Reshaping a nanobody against an AraC effector-binding domain

The target is an AraC effector-binding domain-containing protein: MKYRIVKKRPFSIVGFKKQVPVVTEGTNPEIEAMRELLTDEVMEDLSNLADTEPFGIISVSQATTNELDEPMIDHYLGVAVSSGQTKSYDVLPVERTDWAVFEAVGQFPESLESLWHEIFTEWLPNADYVINEAIPLLWNAEDYTADTKNPVCEVWIPVTPK

The starting binder is a 122-residue nanobody: QVQLAESGGGLVQAGGSLRLSCAASGRKVSFNSMGWFRQAPGKERDFVAGINLIPPFTYYADSVKGRFTITRDNYKNTLYLQMDSLKPEDTAVYYCKGGKSLDIYDDKDAVWGQGTLVTVSS

Predicted structure:
């Protein structure tokens, strides 16, 4: 399985944060609705802030609980920024780690779903790395290479050597 | 302390169905990965099916794909395995596993159930 190792200094995901309930099946409609926040004006702002990998619109989810101790997800949708410039957007700090970076080629979202399956069923059991559990996974929220016949999305897995 | 308890095993004829349940009890904890493993007599413990919270997806061993369905009720913190079109080679003790790691194979801080026997007769 093809991948690259990237060493990253700290950076941030800059955009929007929303706490949403965990769903049992299918896509999360509250996460899908977050795409409506990406107006043309917001996309221009975020494009100007973005300055480091991973490029494009990035999704991050973290498990959490609400005030009633019910399972929830903190979901972020934004761009990667190393400069410290955030304007008034929400910010997720990402600490230094190494990353295993995988490409999904083909129609979004099916290509990304297939990539997740391969990573967890084929790559991870045989990898010389373990997941760095202190840092969340990153992946493209949509195909940012629109306008090509071979659309590309990335999955970023935080890792340390075994 | 959290404990996992499997139920729903038993004897079934080939072609039949069973539904296994795995209930968590004790301290409330959110598992990032959960799954089912099985061990046939004289064989190693093999992966059957897994489900991750983040990213939210399910995955299956090739030998059960299309016949078994893993589901998770995060509200009840209960894991299920619907087993359809059962074959004699599915005969095994089935174990539930939960872990804080996204890697279902990581045993650090993982919790295992005691196992439930499934016997599929021809």

Residues are numbered sequentially along each chain, not by an antibody scheme. Every structure and every effect on binding described here comes from computation, not experiment.

The site includes a helical stretch of the target carrying Trp116, His117, Phe120, Thr121 and Leu124, strand residues such as Ser61, Ala63 and Ile73, and loop residues Val22, Glu133 and Leu137. The nanobody's CDR2 loop runs from Val22 across the strands to the helix, while CDR3 reaches Leu124 and Glu133. Each mutant is built on the baseline, the best design so far, and compared with it.

Here I54Y and Y59L, both in CDR2, are predicted to lower binding sharply. The binder's Ile54 normally sits against target Ser61, Gln62, Ala63 and Ile73, and its Tyr59 against target Thr121. The mutant cannot be placed reliably on the target, so there are no new contacts to read and neither swap can be singled out.

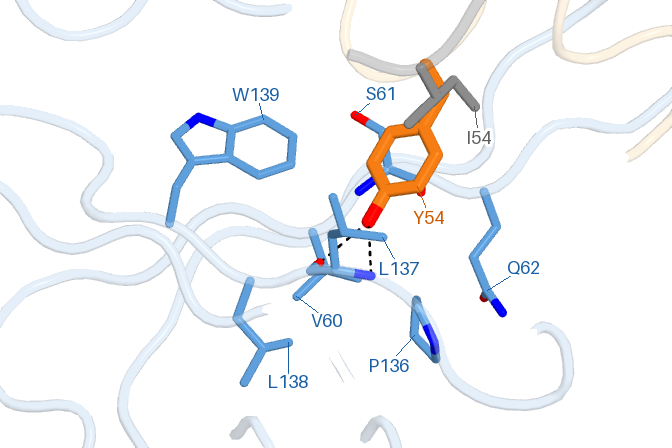
I54Y near target Ser61, Gln62 and Trp139, with the old side chain gray, the new one orange and target residues blue. In every panel, a dashed line is a polar contact in that particular model; some don't hold up in repeat predictions, and the text doesn't count them.

Against the baseline, the I54S and D103P mutant roughly ties on predicted affinity. Ser54 hydrogen-bonds to target Ser61 and keeps Ile73, while Pro103 in CDR3 gives up target Leu124. The binder shifts, losing its Ser101 hydrogen bond to target Glu133 but gaining a salt bridge from its Arg27 to target Asp69. Gains and losses may cancel, and the baseline stays.

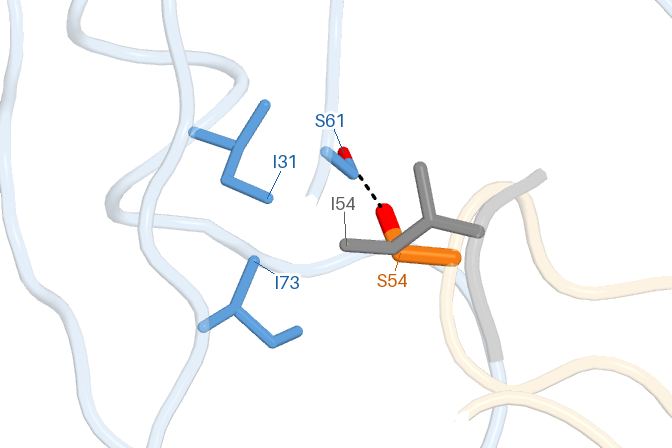
I54S beside target Ser61 and Ile73, with the old binder laid onto the new pose.

Benchmarked against the baseline, I54L with D103H ranks lower for predicted binding. Leu54 meets the same target residues as isoleucine, and His103 adds target Phe120 to Leu124. However, the hydrogen bond from binder Ser101 to target Glu133 disappears, which may outweigh the added contact.

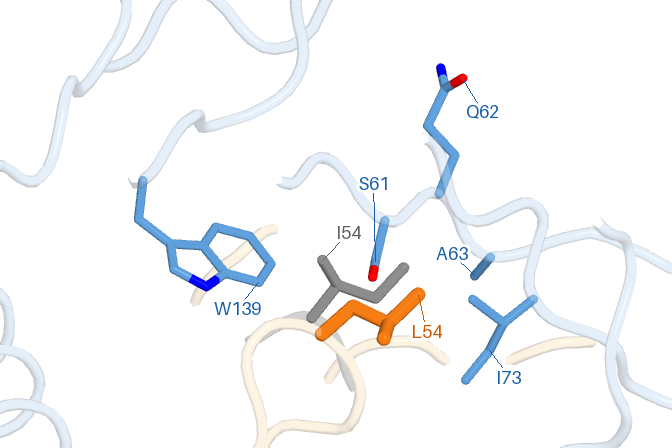
I54L among target Ser61, Gln62, Ala63 and Ile73.

Introducing P55Y and Y59H is expected to weaken binding. The binder's Pro55 nestles among target Trp116, Phe120 and Leu137. Tyrosine keeps Trp116 but trades the others for Leu112, Glu113 and Trp139, while His59 still touches target Thr121. A compact proline may suit this hydrophobic patch better, though the paired swaps leave that open.

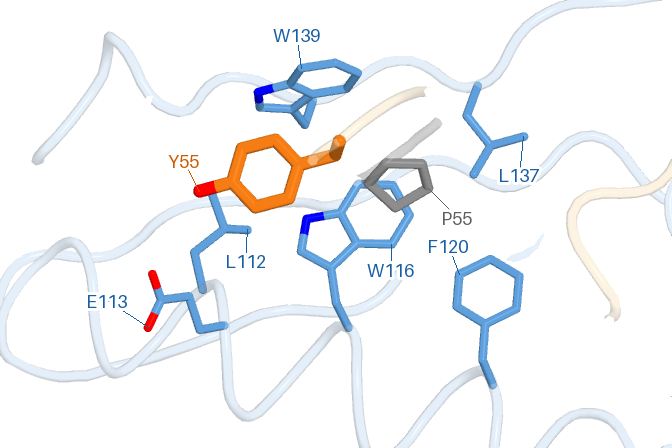
P55Y with target Trp116, Phe120, Leu137 and Trp139.

Here L53Y, alone in CDR2, lowers predicted binding. Tyrosine touches target Val22 just as leucine does, but binder Pro55 loses target Phe120 and binder Leu102 loses target Ile131. The stiff ring seems to disturb packing elsewhere, and a new contact from binder Tyr59 to target His117 does not compensate.

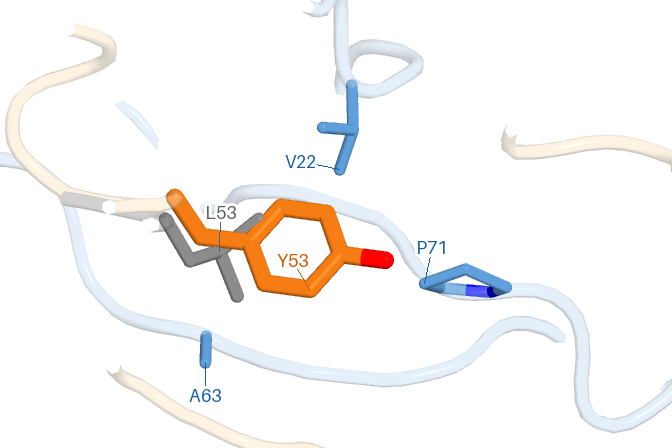
L53Y near target Val22, Ala63 and Pro71.

Against the baseline, the mutant pairing T58Y in CDR2 with Y105I in CDR3 loses on predicted affinity. Thr58 only grazes target His117, and tyrosine does little more, brushing Thr24 as well. Position 105 has no stable contact before or after. The contacts do not explain this loss.

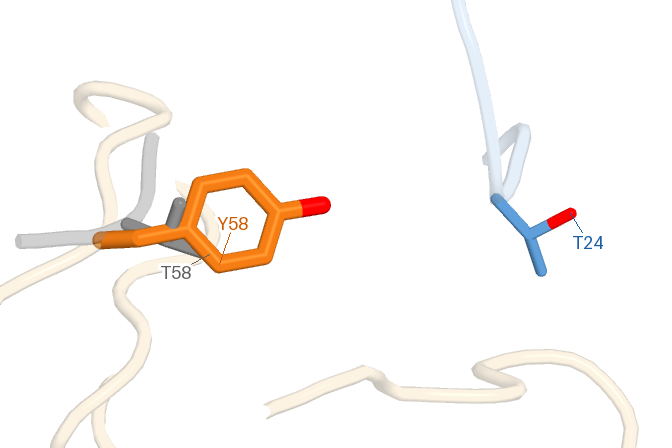
T58Y near target Thr24.

Compared with the baseline, N32G in CDR1 with L53F ranks lower for computed binding. Position 32 makes no lasting contact either way, and Phe53 lets go of target Val22. As with Tyr53, binder Pro55 and Leu102 lose target Phe120 and Ile131, again suggesting that a ring fits poorly at 53, although the glycine may contribute.

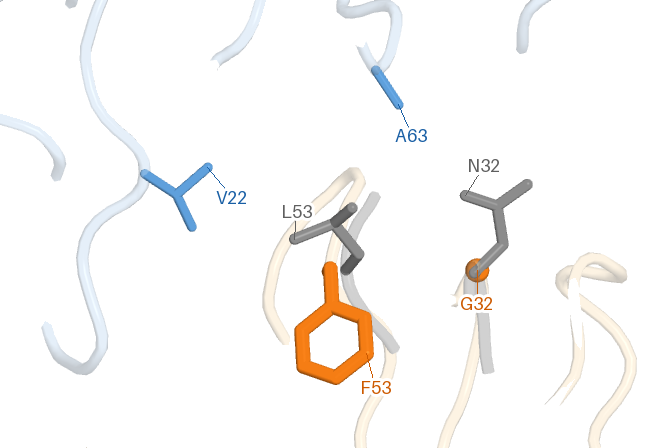
L53F and N32G, with target Val22 and Ala63.

Introducing F57W and Y59D in CDR2 is predicted to reduce binding. Trp57 keeps phenylalanine's contact with target Phe120 and adds Thr121, which Asp59 also still touches. The binder's Thr58 backbone even gains a hydrogen bond to target His117. The contacts offer no clear cause, though a charge beside this largely nonpolar helix face could be costly.

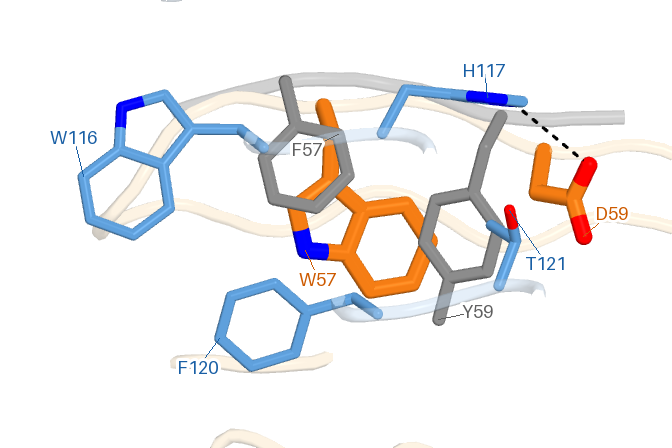
F57W and Y59D by target Trp116, His117, Phe120 and Thr121.

Here I54V raises predicted binding. Valine is one carbon smaller, yet still meets target Ser61, Gln62, Ala63 and Ile73. Nearby, binder Pro55 trades target Phe120 for Trp139, and binder Tyr59 spreads onto target His117 and Phe120. Trimming the side chain probably lets CDR2 settle more comfortably. This mutant becomes the baseline.

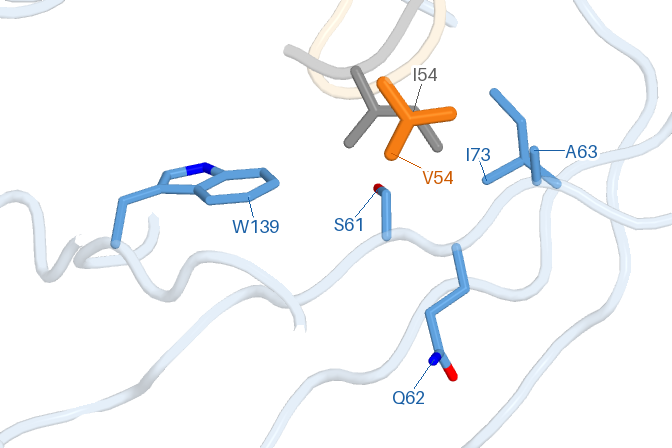
I54V among target Ser61, Gln62, Ala63 and Ile73.

Against the new baseline, the Y105I mutant loses heavily on predicted affinity. The binder's Tyr105 now rests on target Pro125, and isoleucine has no lasting contact. Losses extend to CDR2, where Pro55 leaves target Trp139 and Tyr59 leaves target His117. Aromatic rings pack well with proline, and this one may help steady the whole binder.

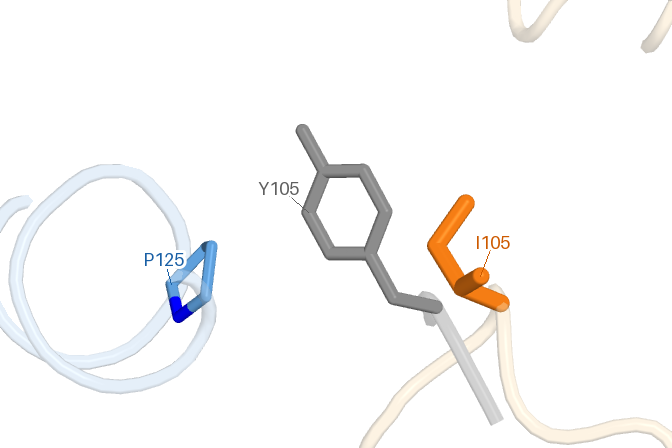
Y105I beside target Pro125.

Benchmarked against the baseline, V54I with Y105H ranks lower for predicted binding. Ile54 touches the same target residues as valine, but His105 fails to hold target Pro125, and binder Phe57 and Tyr59 lose target Trp116 and His117. Undoing the valine swap confounds any verdict on histidine.

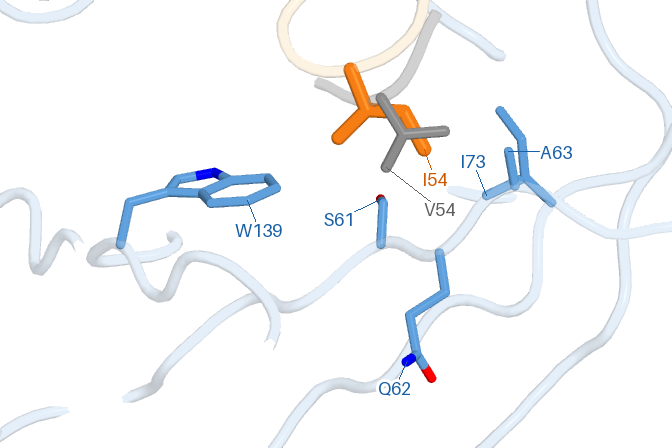
V54I with target Ser61, Gln62, Ala63 and Ile73.

Introducing F57I and S101R is expected to strengthen binding. Ile57 keeps phenylalanine's contacts with target Trp116 and Phe120, and binder Pro55 regains Phe120, though binder Val54 loses target Gln62 and Ile73. In CDR3, Arg101 lies against target Glu133 in place of serine's hydrogen bond. A leaner residue at 57 and a positive charge near glutamate could each help. Both swaps join the baseline.

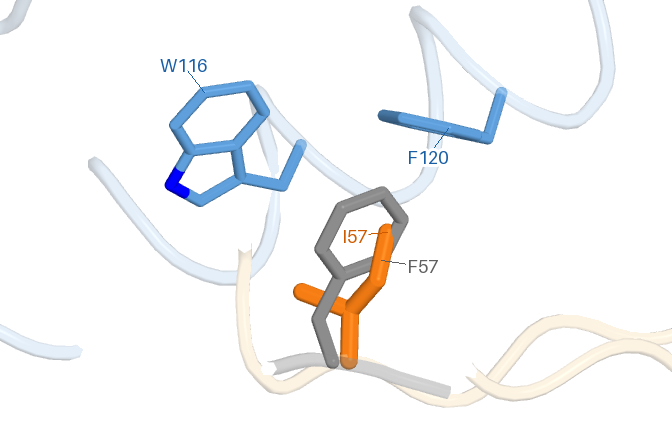
F57I against target Trp116 and Phe120.

Here Y59L with D103L lowers predicted binding by a wide margin. Leu59 touches target His117 and Thr121 but no longer Phe120, and Leu103 loses the contact aspartate makes with target Leu124. Both leucines give up part of the helix, so matching its hydrophobic character does not seem sufficient.

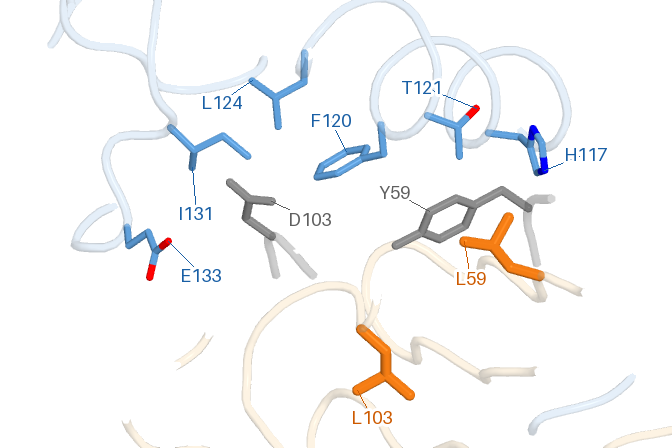
Y59L and D103L with target His117, Phe120, Thr121 and Leu124.

Against the baseline, the V54Y and R101K mutant loses on computed affinity. Tyr54 keeps target Ser61, adds Ile73 and hydrogen-bonds to Trp139, while Lys101 stays against target Glu133. But binder framework residues Asn74 and Tyr75 lose target Val22 and Pro71. The larger ring may push that edge away, though the lysine cannot be ruled out.

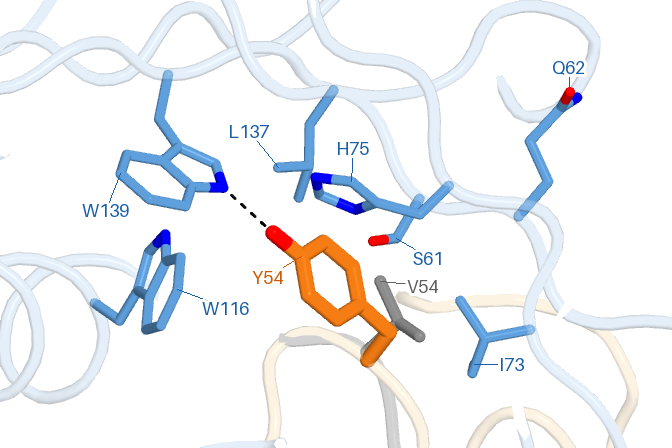
V54Y near target Ser61, Ile73 and Trp139.

Measured against the baseline in the model, P55Y with Y59S ranks far lower for predicted binding. Tyr55 hydrogen-bonds to the target backbone at Ser61 and Leu137 and reaches Trp139, but loses Phe120. Ser59 also leaves Phe120 and only skims target His117 and Thr121. The new hydrogen bonds apparently cannot repay the lost packing on the helix.

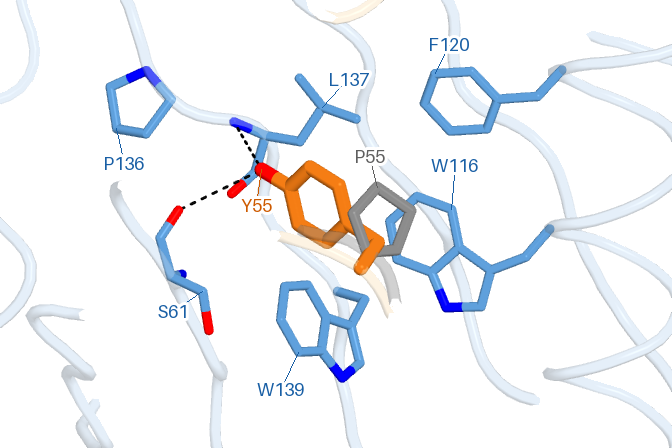
P55Y among target Ser61, Trp116, Phe120, Leu137 and Trp139.

Introducing N32K and D103N is predicted to raise binding. Asn32 has no stable contact, whereas Lys32 forms a salt bridge with target Glu133. Asn103 keeps target Leu124, and binder Tyr105 gains Leu124 and a hydrogen bond to the target's Phe120 backbone. Adding a positive charge and removing a negative one plausibly suit the glutamate's surroundings, but their shares cannot be separated. Both swaps enter the baseline.

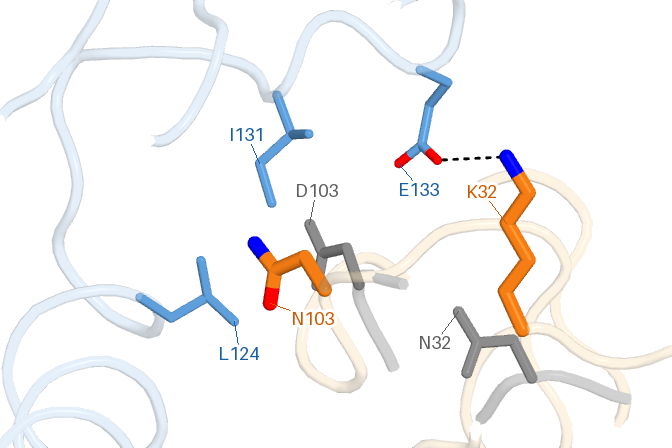
N32K and D103N with target Leu124, Ile131 and Glu133.

Here L53M with Y59S cuts predicted binding steeply. Leu53 touches target Val22 and Ile73, while methionine hardly reaches Val22. Tyr59 covers target His117, Phe120 and Thr121, while serine only brushes His117. The binder shifts, and its Pro55 and Ile57 both come off target Phe120.

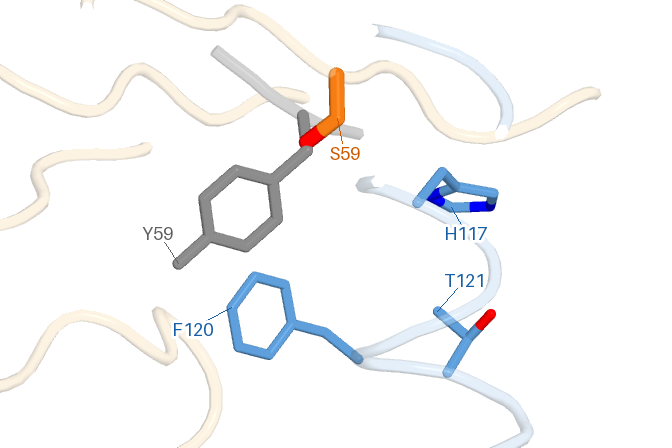
Y59S beside target His117, Phe120 and Thr121.

Against the baseline, the single L53M mutant about ties on predicted affinity and is not carried forward. Methionine keeps target Val22 and Ile73 and adds Ala63, so a flexible, nonaromatic chain seems to serve as well as leucine. This points to Y59S as the source of the previous mutant's large loss.

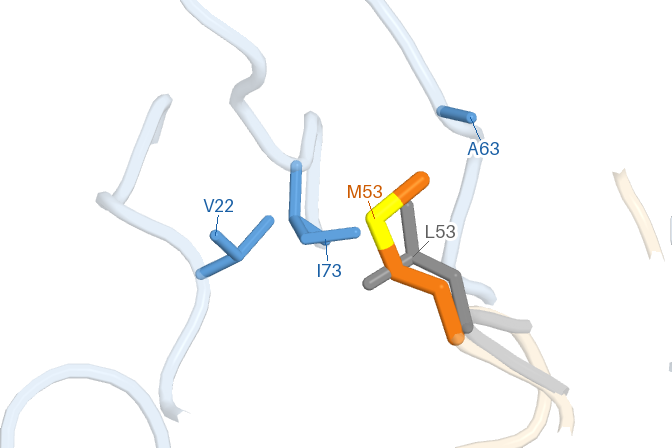
L53M with target Val22, Ala63 and Ile73.

The best design carries N32K, I54V, F57I, S101R and D103N. Its predicted binding is far better than the start's, and its interface is modelled with confidence: QVQLAESGGGLVQAGGSLRLSCAASGRKVSFKSMGWFRQAPGKERDFVAGINLVPPITYYADSVKGRFTITRDNYKNTLYLQMDSLKPEDTAVYYCKGGKRLNIYDDKDAVWGQGTLVTVSS

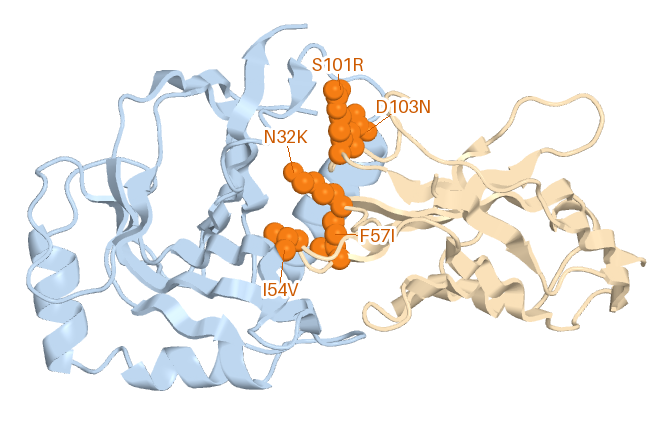
The final complex, target pale blue and binder pale orange, with side chains that differ from the start as orange spheres.

On the target's helix, the predictions favor close hydrophobic cover from CDR2: Pro55 and Ile57 against target Trp116 and Phe120, and Tyr59 across target His117, Phe120 and Thr121. Every mutant replacing Tyr59 or Pro55 is predicted to bind less well, although only Y59S has its effect separated from a partner swap. The binder's Tyr105 is also worth keeping, with its ring against target Leu124 and Pro125.

Toward the target's Val22 and strands, the predictions favor modest, nonaromatic side chains: leucine or methionine at binder position 53, and valine at 54. Rings at either position are best avoided.

Around target Glu133, they favor binder Lys32 and Arg101, with neutral Asn103 nearby and Leu102 on target Ile131 and Leu137. The three swaps in that group each arrive with a partner, so the evidence supports the combination: positive charge near the glutamate, compact packing by the strands, and tyrosines kept against the helix.